Mutating a minibinder against a HIT domain-containing protein

Target, a HIT domain-containing protein: MDKSCVYEDKYFKVISPEFPLNCKDDGGHLILIKKVKVTDRSDLTYQEAIDFMRISMIVGKAMYEVLGVERMNYEDLGNWGIDDPGGAKMHLHFMGRAKEQTHQIRGQHIFLYPKGHKIYQGHLKPLSEDQLRILRERITEIQQEPKYQKMAELAEL

Starting binder: MKYKLSEEDIDDVERVAQFMGINLTRDELIEIGQEASEENGVDPEDLTPAQLADAIRKYLAEN

Computed backbone of the complex, before any changes:
């Protein structure tokens, strides 16, 4: 498993971006990516849709527990990719919202600078290697809960 | 005046103000950015949205 990856199965992977949109101290940033690209969530098969929701729930719970955030923002956006070859591709952002904010404004939806802004060139720190290791451990444990095992069976994992 | 804002720095102050639903003049944006830098001891390019939001709120309370 790549060092940036915290979860992978046959349909999806979840990664920690090197240049996050939300720094580790504000609650961190993970991205759920479909291995075979589709434009939108409406293009998912029912097995993929079940797994998509399953992963989002597992990862969100892990982020609440490991990072101590008071809220999770699950954001399916893509506007920055509209002009990419082949158009924007479906993905899900996990933006943790810590009680103590260093960059973000508490009580507001996540603030994003325009695409290409200098802040995205290393000024927002990604989750640490230790945080990713603990997240991987907790994600593995949460997968064993009966609800998530059932969802995995329905998704044909 | 200790700190000088670039055009990008002024734009960033305006982005945070607009995010908060507040319309400010260019002179107000510059003043707020300078005060935020002074209060936090950082160059304008290093100001965070949280620091700018605090400075905007303080400015409005005083004016």
């Amino acid at each position: 498993m790549d060092k940036s990856c915290v979860y992978e199965d046959k349909y999806f992977k979840v990664i920690s971006p090197e240049f996050p949109l939300n720094c580790k101290d504000d609650g961190g940033h993970l991205i759920l990516i479909k291995k075979v690209k589709v434009t939108d969530r409406s293009d998912l098969t029912y097995q993929e849709a079940i797994d998509f929701m399953r992963i989002s729930m597992i990862v969100g719970k892990a982020m609440y527990e490991v990072l101590g955030v008071e809220r999770m923002n699950y954001e399916d956006l893509g506007n920055w990719g509209i002009d990419d070859p082949g158009g924007a591709k479906m993905h899900l952002h996990f933006m943790g919202r810590a009680k103590e904010q260093t960059h973000q404004i508490r009580g507001q939806h996540i603030f994003l600078y325009p695409k290409g802004h200098k802040i995205y060139q290393g000024h927002l720190k990604p989750l640490s290697e230790d945080q990713l290791r603990i997240l991987r451990e907790r994600i593995t444990e949460i997968q064993q809960e009966p609800k998530y095992q059932k969802m995995a069976e329905l998704a044909e994992l | 005046m200790k700190y000088k804002l670039s055009e990008e720095d002024i734009d960033d102050v305006e982005r945070v103000a607009q995010f908060m639903g507040i319309n400010l003049t260019r002179d107000e944006l510059i003043e707020i950015g300078q005060e935020a830098s002074e209060e936090n001891g950082v160059d304008p390019e290093d100001l965070t949205p949280a620091q700018l939001a605090d400075a905007i709120r303080k400015y409005l309370a005083e004016n």

All structures and binding outcomes here are computed predictions, not measurements.

Trial 1. In the parent sequence, meaning the best binder so far, Phe19 on helix 1 rests against the target's Ile105, Gln108, His109, Ile110 and Phe111. Is Phe19Glu a mutation we would regret ordering?

Prediction: Probably; binding gets much worse. No reliable bound structure emerges, likely because a charged carboxylate cannot replace a ring on this largely nonpolar patch.

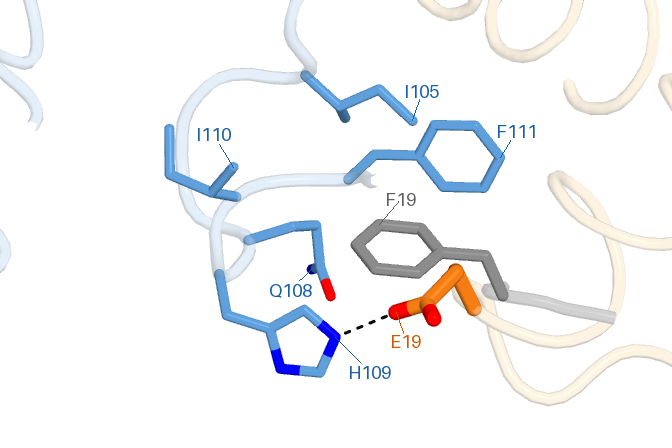
Phe19Glu beside target Ile105, His109 and Phe111, with the old side chain gray, the new one orange and target residues blue. Here and below, any dashes link polar atoms that lie close in one sampled model; only those that persist from model to model count as bonds in the text.

Trial 2. Binder Pro49, on helix 3, touches the target's His103, Ile105, Phe111 and Tyr113. What is the binding outcome of Pro49Ala?

Prediction: No meaningful shift, so the parent stays. Alanine keeps Ile105 and Phe111, while the backbone hydrogen bond of binder Ala50 moves from target His103 to Thr102. A small nonpolar residue seems sufficient here.

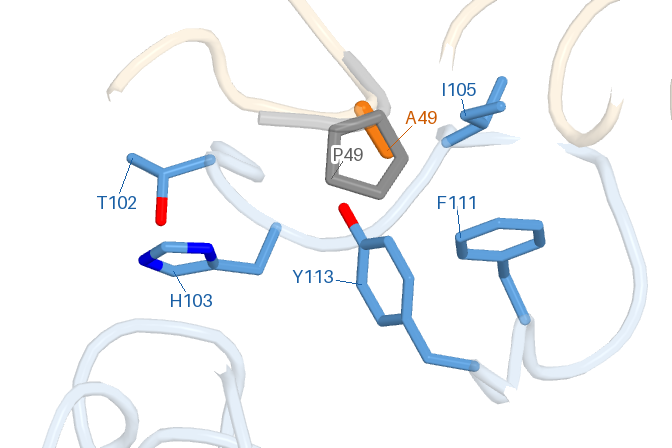
Pro49Ala with target His103, Ile105, Phe111 and Tyr113.

Trial 3. Could Pro49Ser, replacing the same proline and its nonpolar contacts, boost affinity?

Prediction: No, it likely reduces binding. The binder's placement becomes uncertain. Serine is close to alanine in size, so its polar hydroxyl is the probable liability.

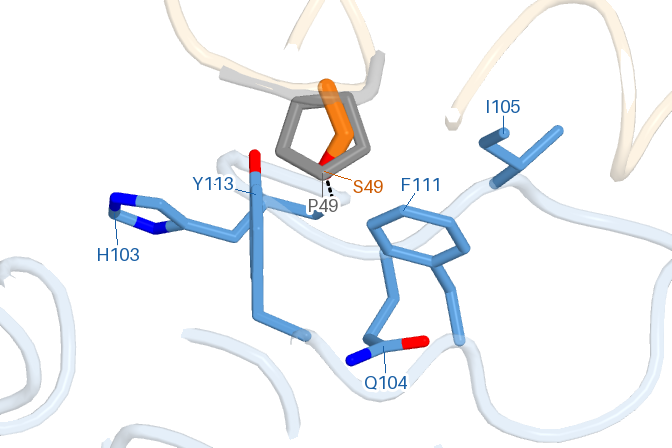
Pro49Ser with target His103, Ile105, Phe111 and Tyr113.

Trial 4. Asp9, on the binder's helix 1, forms a salt bridge with target Lys118. Would Asp9Met bind better or worse than the parent?

Prediction: Neither; about the same, and Asp9 stays. Methionine makes no lasting contact, which suggests the salt bridge contributes little.

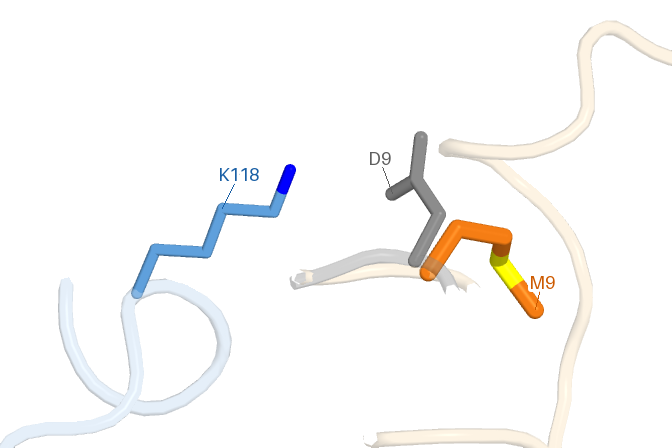
Asp9Met near target Lys118.

Trial 5. Binder Pro49 still lies against target His103, Ile105, Phe111 and Tyr113. Would we regret ordering Pro49Leu?

Prediction: Probably; binding gets worse. No dependable complex is found. Leucine is nonpolar but bulkier than proline or alanine, so space here appears limited.

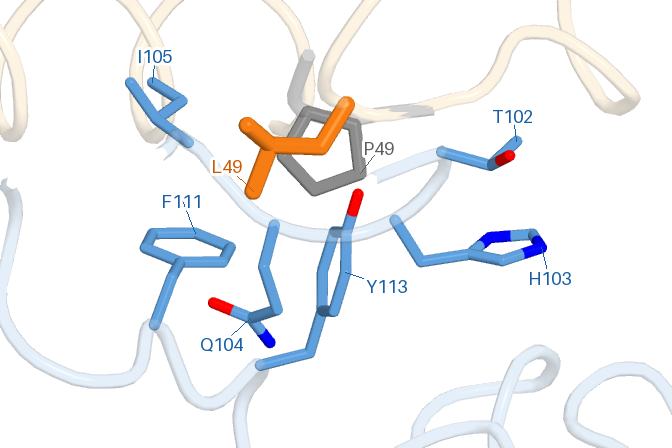
Pro49Leu with target His103, Ile105, Phe111 and Tyr113.

Trial 6. Binder Asp12 touches target Tyr113 and hydrogen-bonds to His117. On helix 3, Pro49 fills its usual site, Ala50 pairs backbones with target His103, and Ala53 meets Ile105. What comes of combining Asp12Glu, Pro49Arg, Ala50Thr and Ala53Leu?

Prediction: A large reduction in binding, with no convincing bound arrangement. Arginine looks ill-suited to the apparently tight, nonpolar site at 49, but no mutation is tested alone.

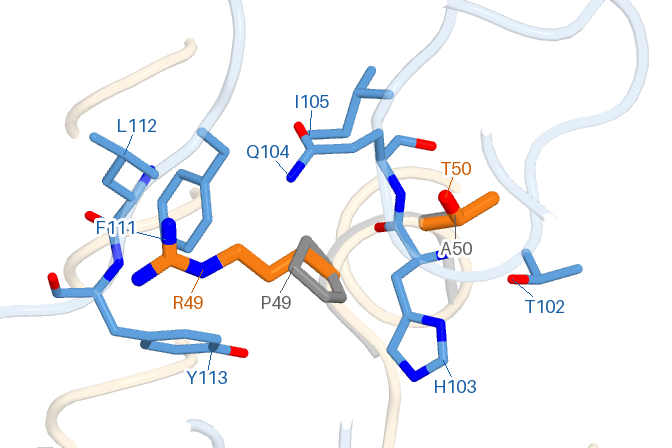
Ala50Thr and Pro49Arg laid onto the parent's pose, near target His103, Ile105 and Phe111.

Trial 7. Arg15, on the binder's helix 1, leans on target Phe111 and Pro114. Could Arg15Tyr boost affinity?

Prediction: Yes, it likely boosts binding, and Tyr15 joins the parent sequence. Tyrosine keeps both partners, adds Tyr113 and hydrogen-bonds to the backbone of Leu112. A ring with a polar tip probably suits this loop's aromatic side chains and open backbone. That seems to outweigh losing binder Glu45's salt bridge to Lys118 and Pro49's contact with Ile105.

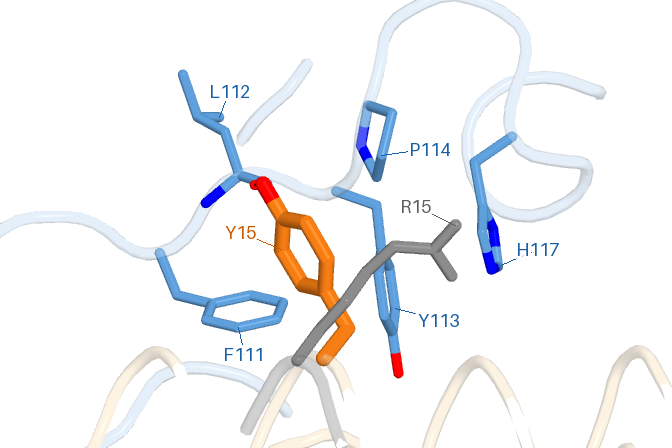
Arg15Tyr with target Phe111, Leu112, Tyr113 and Pro114.

Trial 8. Next door, binder Val16 sits against target Phe111 and Tyr113. Would Val16Lys bind better or worse than the parent?

Prediction: Far worse. The complex cannot be placed reliably, plausibly because a long, charged side chain is forced into a close nonpolar contact.

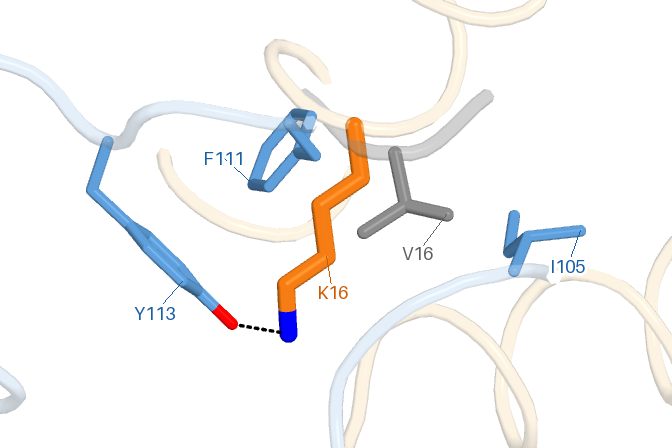
Val16Lys with target Ile105, Phe111 and Tyr113.

Trial 9. Binder Ala50 touches target His103 and shares a backbone hydrogen bond with it. Is Ala50Arg something we would regret ordering?

Prediction: No, it improves binding, and Arg50 is carried forward. The backbone pairing survives, while arginine extends along Gln101 and Thr102 and hydrogen-bonds to the Gln101 backbone. Its reach and hydrogen-bond donors probably suit this polar stretch.

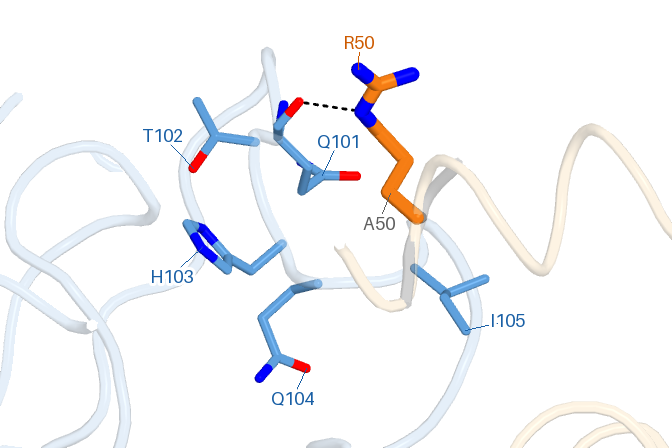
Ala50Arg with target Gln101, Thr102 and His103.

Trial 10. Binder Asp9 now only grazes target Lys118, Asp12 meets Tyr113 and His117, and Val16 meets Phe111 and Tyr113. Thr48, in a binder loop, touches target His103 and hydrogen-bonds to the Thr102 backbone. What is the binding outcome of Asp9Glu, Asp12Glu, Val16Lys and Thr48Met together?

Prediction: A large reduction, leaving no trustworthy pose. Val16Lys did as much alone, so this says little about the other mutations.

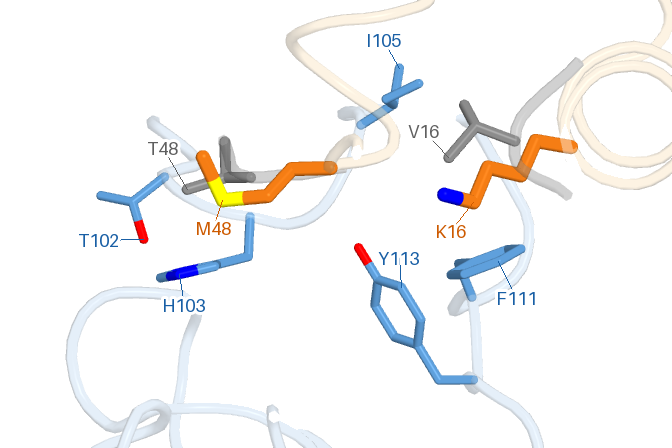
Thr48Met and Val16Lys with target Thr102, His103, Phe111 and Tyr113.

Trial 11. Lys4, in a binder loop, has no steady partner on the target. Could Lys4Glu boost affinity?

Prediction: No, binding likely stays level, and Lys4 remains. Glutamate finds no partner either, so the charge reversal presumably lies too far away to matter.

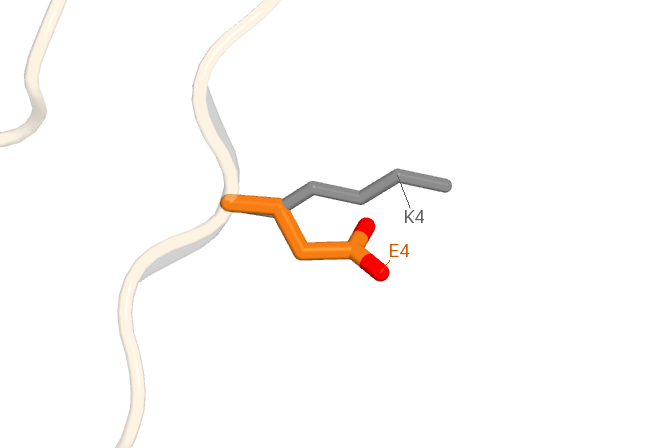
Lys4Glu, with no target residue close enough to draw.

Trial 12. Binder Phe19 touches target Ile105, Gln108, His109 and Phe111, whereas Met20 (helix 1), Glu31 (helix 2) and Leu60 (helix 3) make no sustained contact. Would a variant with Phe19Tyr, Met20Leu, Glu31Lys and Leu60Lys bind better or worse?

Prediction: Better than the parent, and all four are adopted. Tyr19 keeps the ring's contacts and adds a hydrogen bond to the His109 backbone, while binder Pro49 gains target Ile119. The other three remain off the interface. The new bond is a plausible contributor, but the credit belongs to the set.

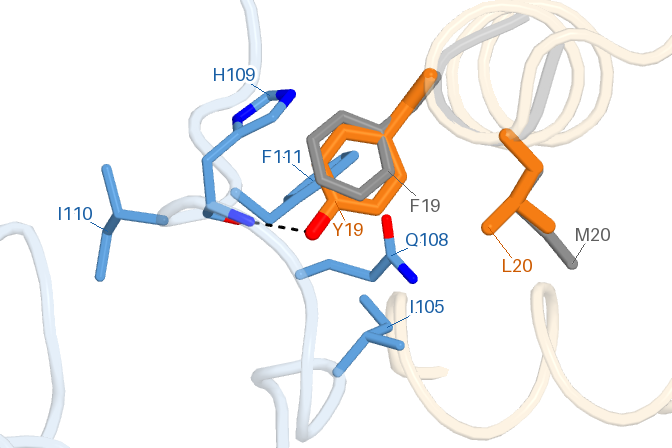
Phe19Tyr and Met20Leu near target Ile105, Gln108, His109 and Phe111.

Trial 13. Binder Tyr19 now combines that ring packing with a bond to target His109. Would we regret ordering Tyr19Gln?

Prediction: Probably; binding gets much worse. Glutamine retains only Phe111. Binder Leu20 picks up Gln108, but Tyr15 loses its packing against Leu112, and Pro49 loses Ile119. As with glutamate, a flexible polar side chain seems a poor substitute for the ring.

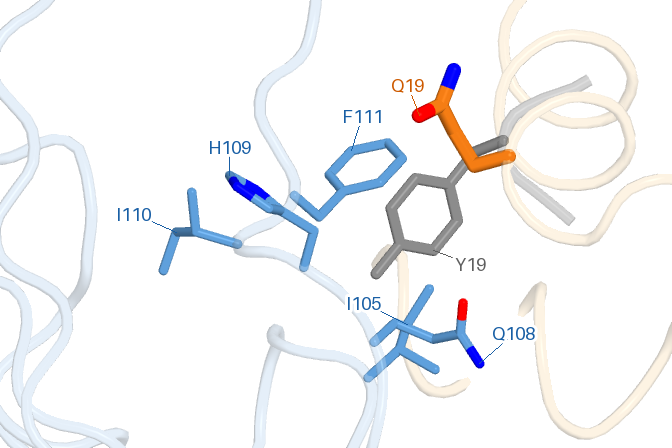
Tyr19Gln with target Ile105, Gln108, His109 and Phe111.

Trial 14. Binder loop residue Glu45 makes a backbone hydrogen bond to target Lys118. Thr48 and Arg50 hold the target's Gln101 to His103 stretch, and Pro49 touches His103, Phe111, Tyr113 and Ile119. What comes of Glu45Tyr, Thr48Gly, Pro49Arg and Arg50His together?

Prediction: A large drop in binding, with no settled pose. Arginine at 49 is again suspect, though losing the side-chain hydrogen bonds at 48 and 50 could also matter.

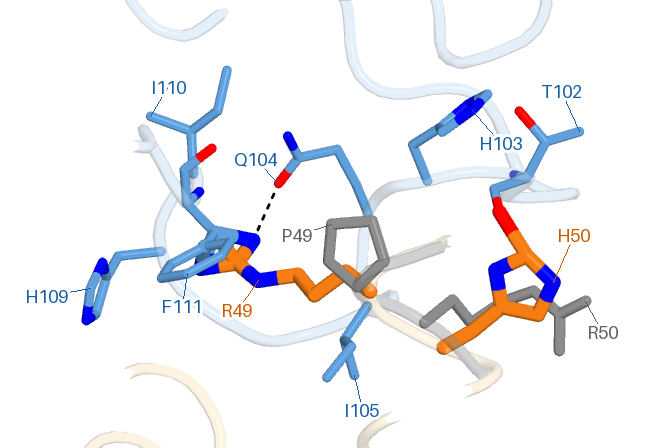
Pro49Arg and Arg50His with target Thr102, His103, Ile105 and Phe111.

Trial 15. Binder Glu8, on helix 1, brushes target Lys118. Asp12 bonds to His117, Tyr19 to His109, and Arg50 to the backbone of Gln101 through His103. Could Glu8Asp, Asp12Asn, Tyr19His and Arg50Leu together boost affinity?

Prediction: No, they likely reduce binding. Asp8 loses touch, while Asn12 and His19 keep their hydrogen bonds but pack less widely. Leu50 gains Ile105 but bonds only to His103. Binder Tyr15 also lets go of Leu112, and Pro49 of Ile119. A restored Glu45 salt bridge and a Leu20 contact with Gln108 apparently cannot offset these scattered losses.

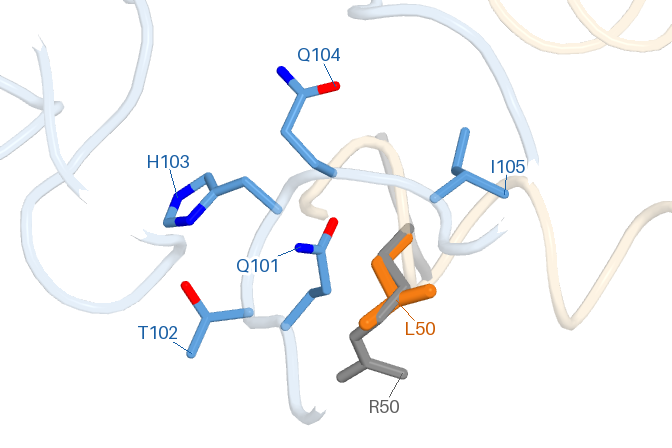
Arg50Leu with target Gln101, Thr102, His103 and Ile105.

Trial 16. Binder Tyr15 covers target Phe111 through Pro114 and bonds to the Leu112 backbone. Glu45 bonds to Lys118, Pro49 spans His103, Phe111, Tyr113 and Ile119, and Lys60 has no steady contact. Would a variant with Tyr15Phe, Glu45Gly, Pro49Ala and Lys60Leu bind better or worse?

Prediction: Far worse than the parent. Phe15 keeps only Tyr113 and Pro114, Ala49 keeps only Phe111, Gly45 scarcely reaches Lys118, and Leu60 stays clear. Pro49Ala was neutral in an earlier parent, so the missing tyrosine hydroxyl is a reasonable suspect, though it is not isolated.

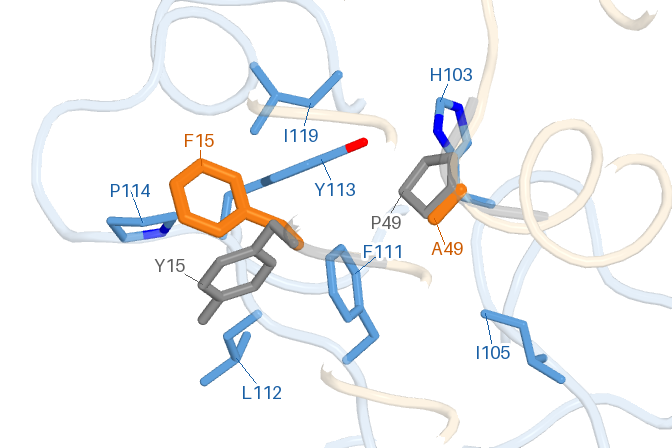
Tyr15Phe and Pro49Ala with target Phe111, Leu112, Tyr113 and Pro114.

Trial 17. Binder Glu8 skims target Lys118, Asp12 bonds to His117, Tyr19 lies across Ile105, Gln108, His109 and Phe111, and Ala53 touches Ile105. Would we regret ordering Glu8Gln, Asp12Asn, Tyr19Leu and Ala53Glu together?

Prediction: Probably; binding gets much worse, and no credible complex forms. Removing the ring at 19 or putting a charge against Ile105 could each be responsible.

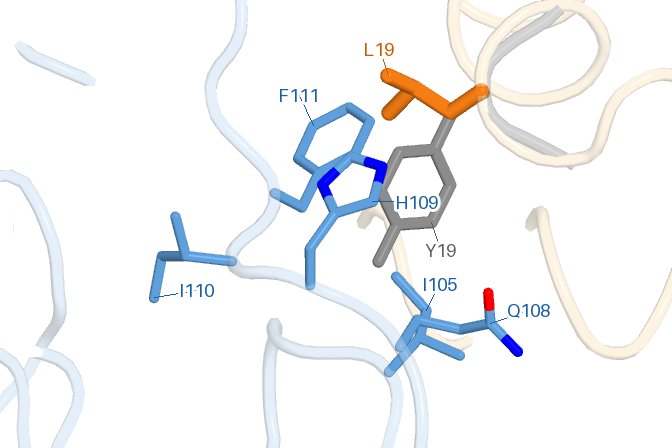
Tyr19Leu laid onto the parent's pose, near target Ile105, His109 and Phe111.

The best design is the parent from trial 12, carrying Arg15Tyr, Phe19Tyr, Met20Leu, Glu31Lys, Ala50Arg and Leu60Lys. It has a confidently modelled interface and is predicted to bind far better than the starting binder.

Final binder: MKYKLSEEDIDDVEYVAQYLGINLTRDELIKIGQEASEENGVDPEDLTPRQLADAIRKYKAEN

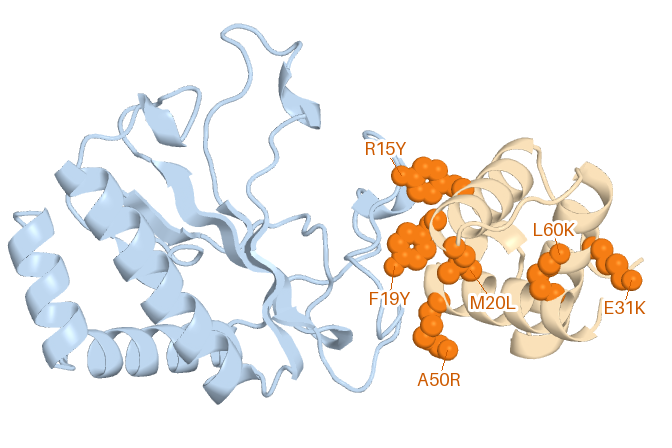
The final complex, with the target pale blue, the binder pale orange and side chains changed from the start as orange spheres.

The predictions favor a binder that covers the target's Ile105, Phe111 and Tyr113 with nonpolar surface and hydrogen-bonds to the nearby loop backbone. On binder helix 1, that means tyrosines at 15 and 19, bonding to target Leu112 and His109, with a compact nonpolar valine at 16. On helix 3, it means a small nonpolar residue at 49, preferably proline, and arginine at 50 reaching target Gln101 and Thr102. Binder Asp12, Thr48 and Ala53 complete the interface, though none was mutated alone.

The predictions disfavor lysine at binder position 16, glutamate or glutamine at 19, and polar or bulky residues at 49. Salt bridges to target Lys118 appear dispensable, so they are a poor trade for ring packing or hydrogen bonds to the target's backbone.